# A nanobody against a DUF3775 domain

A tryptophan marked the binding site on the target, a DUF3775 domain-containing protein from a Candidatus Melainabacteria bacterium. It sat in a helix just ahead of a loop that mixed acidic, aromatic and small residues. The binder was a nanobody of 113 residues.

Target sequence: MSVLKLTKTLDAEIVLEIIKLSDQSRNTERLMFQKLMTNQTQADAESPKRSLIDVLNSMSDEQVIELTALMWLGRGDYANETVKDAYLDALEVARKAFKREEVGYLVDKPLKAYLLKAMEFEADGAL

Starting nanobody: DVQLQASGGGSVQAGGSLRLSCVASQNLSPDFSVGWYRQVPGSQRERVALIPDRVINYAGSVEGRFTISRDNAKNSIYLQMNNLKPEDSAVYYCRAALFKSYWGQGTQVTVSS

Here is the predicted structure of the unmutated complex.
Amino acid sequence: MSVLKLTKTLDAEIVLEIIKLSDQSRNTERLMFQKLMTNQTQADAESPKRSLIDVLNSMSDEQVIELTALMWLGRGDYANETVKDAYLDALEVARKAFKREEVGYLVDKPLKAYLLKAMEFEADGAL
Amino acid sequence: DVQLQASGGGSVQAGGSLRLSCVASQNLSPDFSVGWYRQVPGSQRERVALIPDRVINYAGSVEGRFTISRDNAKNSIYLQMNNLKPEDSAVYYCRAALFKSYWGQGTQVTVSS
Repeated sequence: MSVLKLTKTLDAEIVLEIIKLSDQSRNTERLMFQKLMTNQTQADAESPKRSLIDVLNSMSDEQVIELTALMWLGRGDYANETVKDAYLDALEVARKAFKREEVGYLVDKPLKAYLLKAMEFEADGAL
Repeated sequence: DVQLQASGGGSVQAGGSLRLSCVASQNLSPDFSVGWYRQVPGSQRERVALIPDRVINYAGSVEGRFTISRDNAKNSIYLQMNNLKPEDSAVYYCRAALFKSYWGQGTQVTVSS
């Protein structure tokens, strides 16, 4: 069982779902059809991007704040000495800048690449 | 690989201004986070200002005095430093990052009282 230790409200299960939906949203038609069939929901077959938006909109403000900070961490935005300090620095900025409309900002990011990297940093304990 | 060339440092009296420039060897995609860090001998590098994409973040000690900007057409990153204080004296490093950090060579800023 994976648990994100950095985040208080955002768990690994939600992050992995966001990664999947973001990846599907960015794929070609053929890859999109293949991945939609493996996910097996008719409501979810409408559009991976719509599904991603729905997940993000369902999240609490604090969960979205943590997701944003985690994404910035994985992107490499912060060069702090430790992974924890880098995340906390990102979190402070994300909290200060937070508006609910920023869900639209997140939807268009390559979240798979950034979030996977953030989880790798946490697992390694090193940036 | 990206190579960064920083310039614009120098000596200035407290209350003065300086503008730092950093030129990248190639176009940086908008996904690159760009920013400035500074370091005093014997201390860790500290964040001064970042532009991850459209959300600009500053260290609290420089907010309102420093302005970071990015000119993608010139592959350049700038730091306008106003109302400089002696505690701003440091070597300033520009940074560009996408998963991996690329650092400029540094430029010295010295603020005398």

Residues are numbered sequentially along each chain, without an antibody numbering scheme. All structures and changes in binding were computed, and none was measured. At each step a script mutated the incumbent, the best design so far, and the variant was compared with it. Mutations always refer to the binder.

## The binding loops and the target's G76–E81 loop

Step 1 combined S33→F, N57→S and F99→I, and the binder's predicted hold on the target loosened greatly. In the incumbent, S33 in CDR1 hydrogen-bonded to target D77, and N57 in CDR2 lay against target V93. F99 in CDR3 rested on the target's A113, Y114 and K117, with a backbone hydrogen bond to its R75. The variant could not be placed reliably, so no single mutation could be blamed. The starting design stayed.

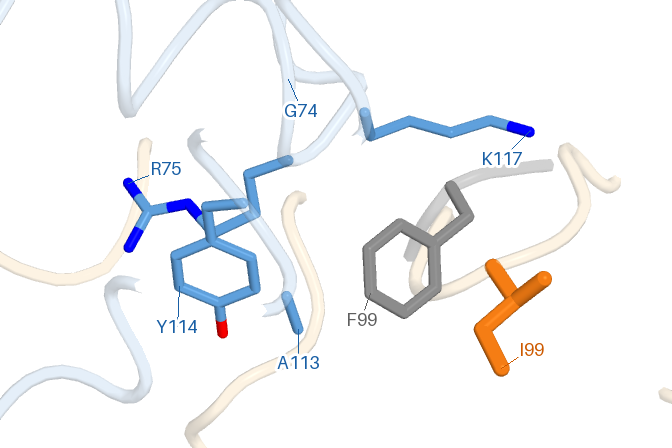
F99→I, overlaid on the earlier pose near target R75, A113, Y114 and K117, with the old side chain gray, the new one orange and target residues blue. Dashes in these pictures mark polar contacts in a single prediction; some don't hold up in repeat predictions, and the text doesn't count them.

In step 2, the predicted affinity conferred by S101→T trailed that of the incumbent. This CDR3 serine had no steady contact with the target, and the variant had no reliable pose, so contacts offered no explanation. Serine was kept.

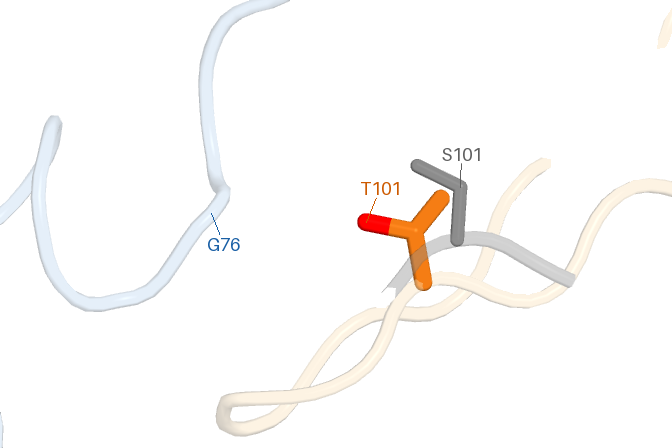
S101→T near target G76.

Step 3 brought together N57→Y, A97→G and S101→T, and predicted binding went sharply downward. Binder N57 had touched target V93, while binder A97 in CDR3 only brushed the target's R75 and G76. Again the pose was uncertain. S101→T had already cost something alone, but the shares of the three mutations could not be separated, and all were dropped.

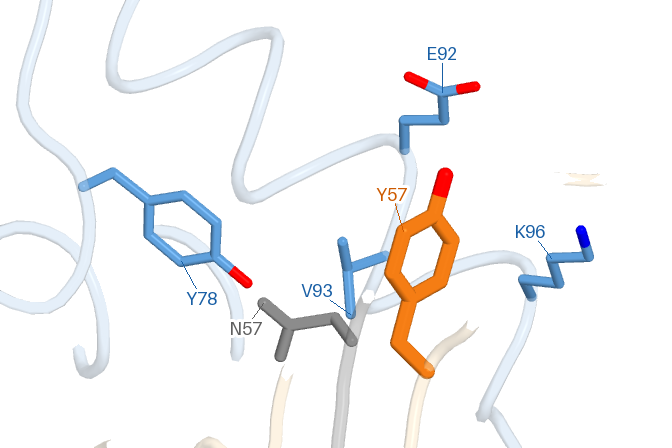
N57→Y among target Y78, E92, V93 and K96.

Step 4 swapped in P52→I, and the nanobody ended up a stronger predicted binder. The CDR2 proline had only grazed target R75 and D77, whereas isoleucine settled against W72, D77 and Y78. Its branched hydrocarbon side chain probably filled space beside the two aromatic rings that proline could not reach. Elsewhere, binder D31 gained a backbone hydrogen bond to target R75, and binder Y37 lost its bond to the backbone of target A79. This variant became the incumbent.

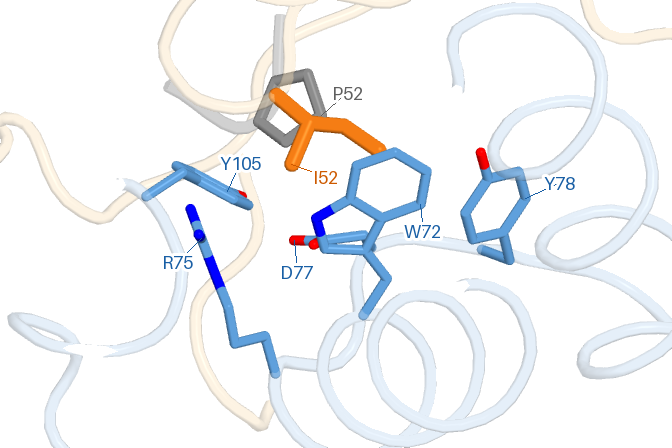
P52→I beside target W72, D77 and Y78.

In step 5, R95→Y appeared in the model to impair binding. The CDR3 arginine hydrogen-bonded to the backbone of target G76 and D77 and lay against Y78 and A79. Tyrosine kept the G76 bond and touched D77 and A79, but gave up the D77 bond. Arginine can donate hydrogen bonds in several directions, which probably suited this acidic loop better than a lone hydroxyl. New packing by binder A97 and L98 did not compensate, and R95 stayed.

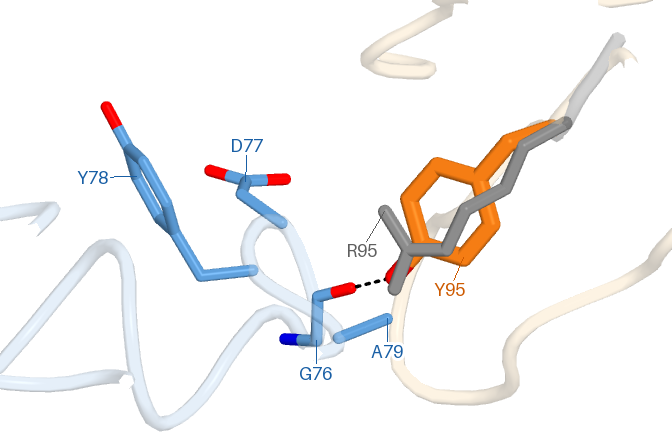
R95→Y along target G76, D77, Y78 and A79.

With A97→S, L98→N and F99→G in step 6, the predicted hold tightened. In CDR3, S97 made a hydrogen bond to the backbone of target G76, which alanine's side chain could not do. N98 had no steady contact where leucine had made glancing ones. G99 gave up phenylalanine's packing on target Y114 and K117 and its backbone bond to R75.

In the binder's framework, Y37 and R45 now bonded to the backbone of target A79, and Y37 touched N80, while binder D31 lost its bond to R75. The nanobody may have settled better along the target loop, though this step could not credit any one mutation. All three were carried forward.

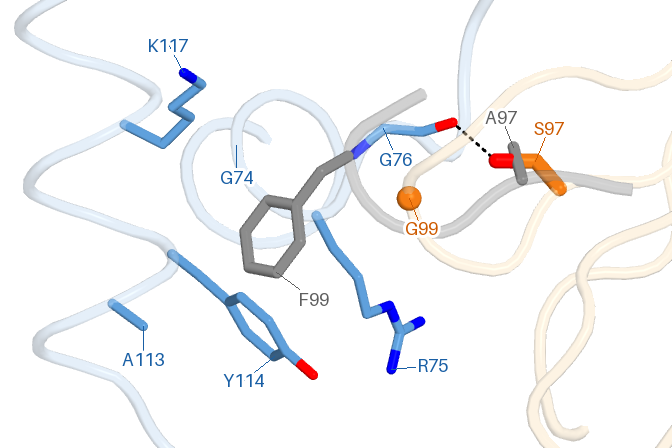
F99→G and A97→S near target R75, G76, Y114 and K117.

Step 7 tried S101→T on this new incumbent, and its predicted affinity trailed by a wide margin. Threonine merely brushed target G76, yet binder R45 lost its contacts with target A79 and E81. The added methyl group may have disturbed how CDR3 sat, with effects reaching the framework. The mutation was discarded.

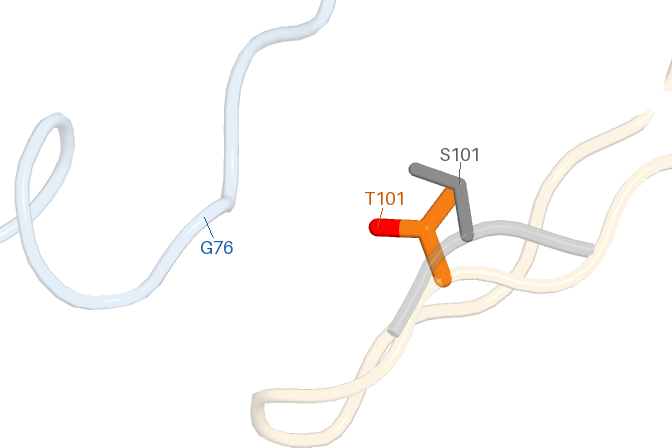
S101→T beside target G76.

## CDR2, CDR1 and the target side chains they face

Step 8 made D53→E, and the direction of predicted binding was downward. The CDR2 aspartate formed a salt bridge with target R75, and both hydrogen-bonded to and leaned on Y105. Glutamate kept these and added a bridge to target K109, while binder R45 lost a backbone bond to target E81. The longer, more flexible acid may have fitted less well despite its extra charge pairing. Aspartate remained.

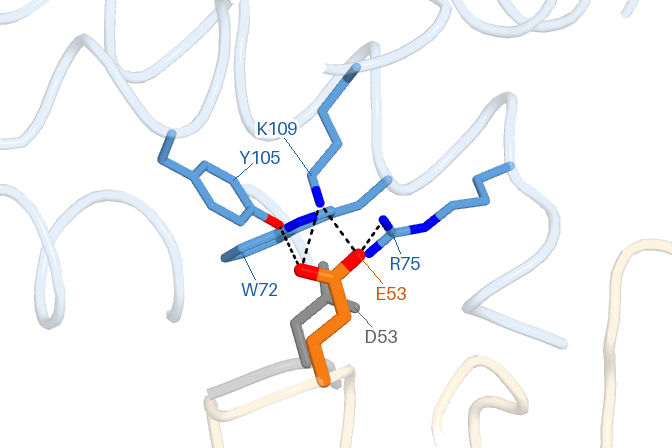
D53→E among target R75, Y105 and K109.

Swapping in S33→N at step 9 gave a much weaker predicted binder. Asparagine still hydrogen-bonded to target D77 but no longer nestled against it. Binder Y37, R47 and V55 also lost their packing on target N80, Y78 and W72, respectively. The position seemed to need smallness as well as a hydrogen bond donor, consistent with step 1, where phenylalanine was among the mutations. S33 stayed.

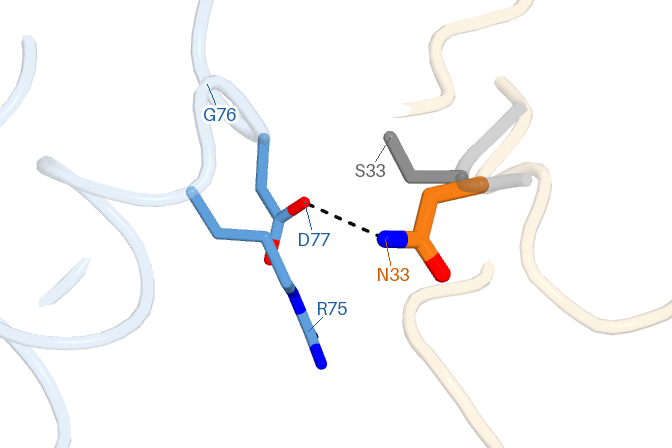
S33→N near target R75, G76 and D77.

In step 10, N57→A appeared to improve computed binding. Both residues touched target V93, and the variant actually lost contacts elsewhere: binder Y37 with target N80, and binder R47 with target Y78 and E92. The contacts therefore did not explain the gain. Plausibly, a methyl group suited the nonpolar valine better than an amide, which must shed water to pack there. A57 joined the incumbent.

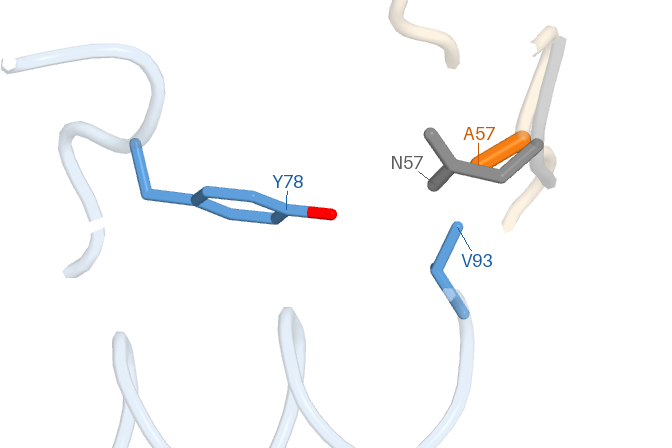
N57→A near target Y78 and V93.

## Loop positions at the edge of the interface

With S101→T in step 11, now alongside A57, the predicted hold loosened greatly. Threonine again only skimmed target G76. Binder R47 regained target Y78 and binder D53 reached target K109, but framework E63 lost its salt bridge to target K96. The lost contacts differed from those in step 7, suggesting a problem in CDR3's own shape more than in any one pairing. Serine was retained.

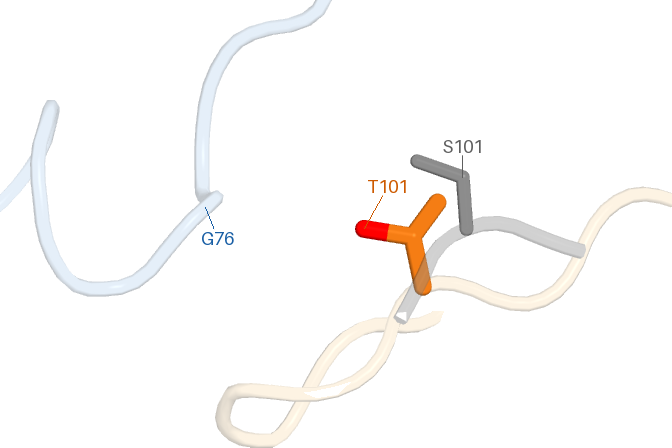
S101→T next to target G76.

The predicted affinity conferred by S29→D, K100→T and S101→T in step 12 fell far short of the incumbent's. Positions 29 in CDR1 and 100 in CDR3 had no steady target contact before or after, and T101 grazed target G76. Binder D31 and D53 gained salt bridges to target K109, and binder S97 bonded to the backbone of target R75, but the bridge from E63 to target K96 vanished again. The result resembled S101→T alone, and nothing was kept.

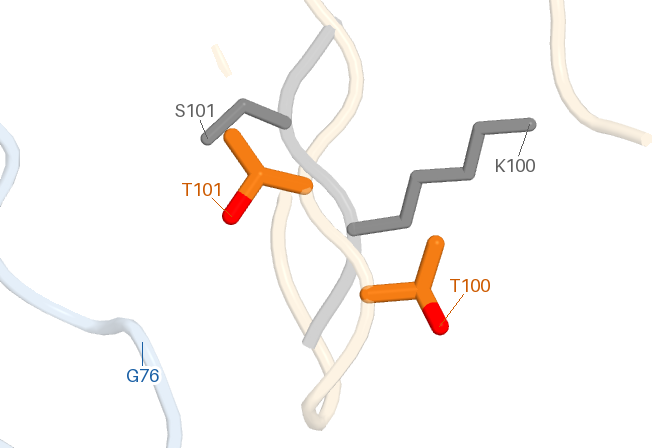
S101→T and K100→T near target G76.

## CDR2 beside the target's tryptophan

Step 13 made R54→G, and predicted binding moved downward. The arginine had paired with target E102 in the starting design, but had no steady contact in this incumbent, and neither did glycine. Its neighbor V55, however, lost its packing on target W72. Glycine may have left CDR2 too flexible to hold the valine in place. R54 stayed.

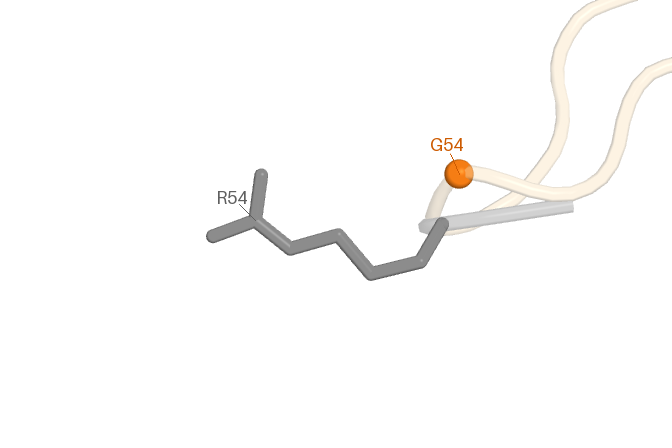
R54→G, with no target residue close enough to be drawn.

Step 14 swapped in V55→M and yielded a weaker predicted binder. Valine lay against the target's W72 and A97; methionine kept both and also reached Y105. The contacts did not account for the decline, though a compact, branched side chain may fit here at less cost than a long, flexible one. Valine was kept.

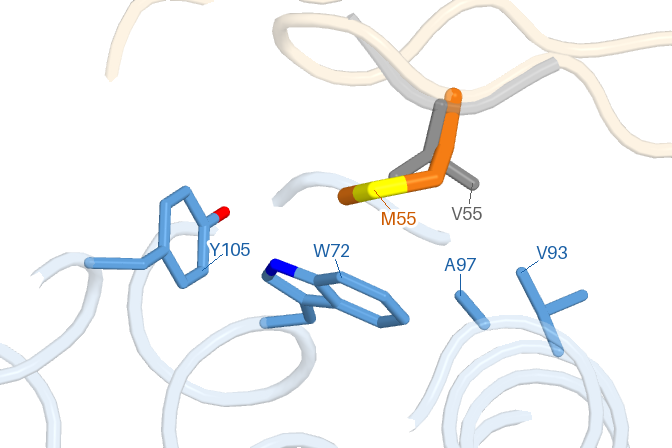
V55→M among target W72, A97 and Y105.

## The flanks of CDR1 and CDR3

In step 15, P30→G appeared to have essentially no effect on predicted binding. Neither residue at this CDR1 position held a steady target contact. Binder D53 gained a salt bridge to target K109, and binder R54 engaged target E102 and Y105, without a clear benefit. The incumbent stood.

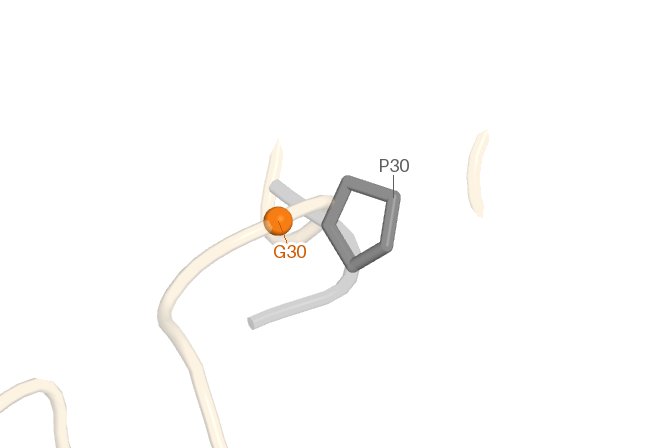
P30→G, with no target residue near enough to be shown.

With K100→T alone in step 16, the predicted hold was about unchanged. Neither side chain engaged the target steadily, so the lysine's charge seemed to contribute little. The mutation was not adopted.

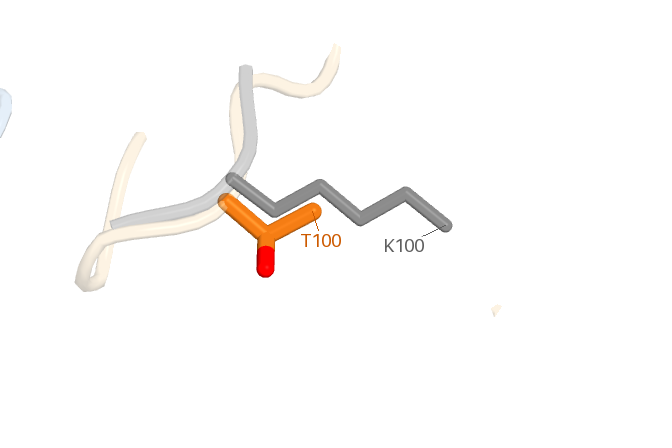
K100→T, with no target residue within drawing range.

In step 17, the predicted affinity conferred by S29→D roughly equaled the incumbent's. This position also stayed clear of the target, and serine remained. Since S29→D and K100→T were each neutral alone, S101→T was the likely cause of the drop in step 12.

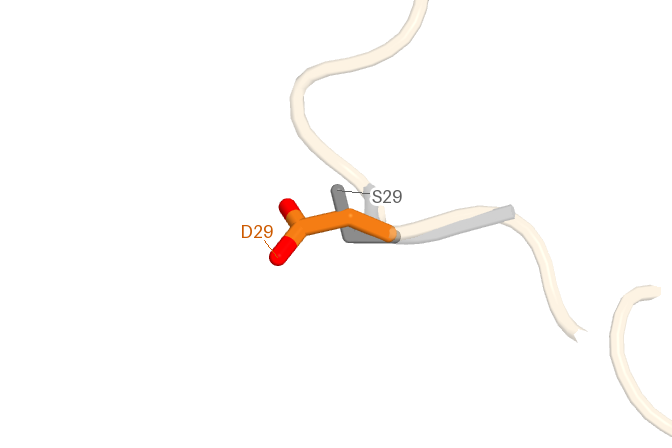
S29→D, with no target residue close enough to appear.

## CDR3 and CDR2 around target R75

Step 18 made the reversion G99→F, and predicted binding headed downward. Glycine barely met target R75. Phenylalanine restored the backbone bond to it and the packing on target A113, Y114 and K117, and binder D53 gained a bridge to target K109. The richer contacts did not explain the result; perhaps glycine let CDR3 adopt a less strained shape. This isolated a benefit of G99 in this background, and it stayed.

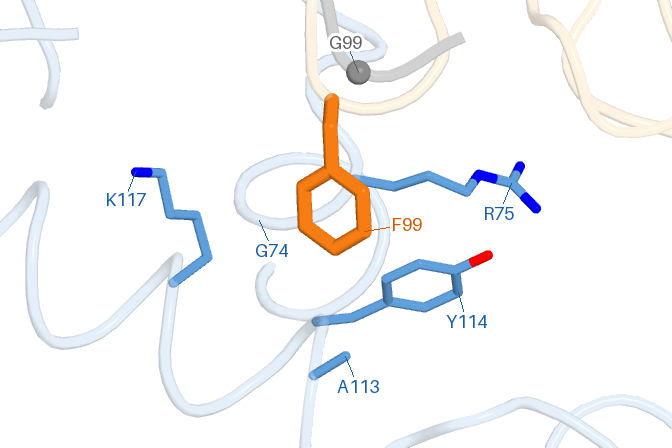
G99→F near target R75, A113, Y114 and K117.

Step 19 swapped in I52→Y, D53→Q and A57→N, leaving a far weaker predicted binder with no dependable pose. Tyrosine may have crowded the spot that isoleucine filled beside target W72 and Y78. Glutamine lacked the charge for a salt bridge to target R75, and asparagine reversed step 10 at target V93. Their separate effects were unresolved, and all were dropped.

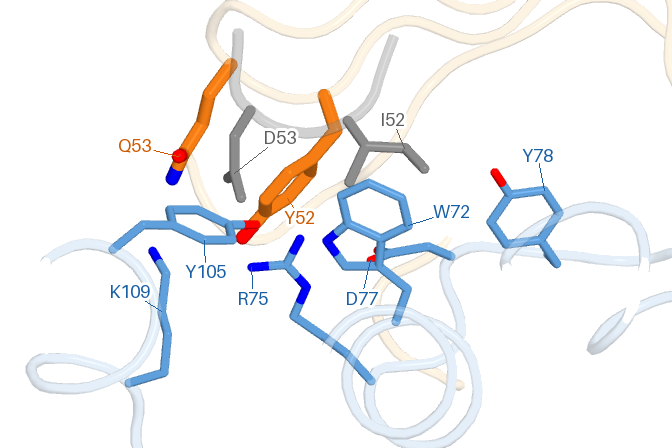
I52→Y and D53→Q, overlaid on the earlier pose near target W72, R75, Y78 and Y105.

## What the target wants from a binder

The best design was the incumbent from step 10, carrying P52→I, N57→A, A97→S, L98→N and F99→G. It was predicted to bind far better than the starting nanobody, with moderate confidence in its modelled interface.

Final nanobody: DVQLQASGGGSVQAGGSLRLSCVASQNLSPDFSVGWYRQVPGSQRERVALIIDRVIAYAGSVEGRFTISRDNAKNSIYLQMNNLKPEDSAVYYCRASNGKSYWGQGTQVTVSS

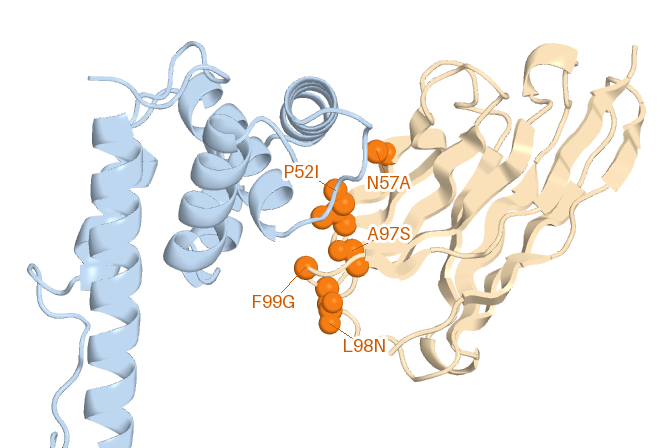
The whole final complex, with the target pale blue, the binder pale orange and side chains that differ from the start as orange spheres.

In CDR2, the predictions favored compact nonpolar side chains: I52 against target W72 and Y78, V55 against target W72 and A97, and A57 against target V93. They also favored a short acid, D53, facing target R75 and Y105.

Along the target loop, they favored hydrogen bond donors, with a small S33 at target D77 and R95 at the backbone of G76 and D77. Binder S97 also bonded to G76, though it was never tested alone. In the binder's framework, Y37, R45 and W103 met target A79, L50 met Y78, and Q44 met E81, while R47 and E63 paired with target D89 and K96. These framework positions were never varied.

Binder positions 29, 30 and 100 tolerated the mutations tried. The predictions argued against larger side chains at 33, 53 and 55, tyrosine at 95, glycine at 54, phenylalanine in place of G99 and, most consistently, threonine at 101. Added contacts alone were a poor guide to predicted affinity, and residues with no steady contact could still matter.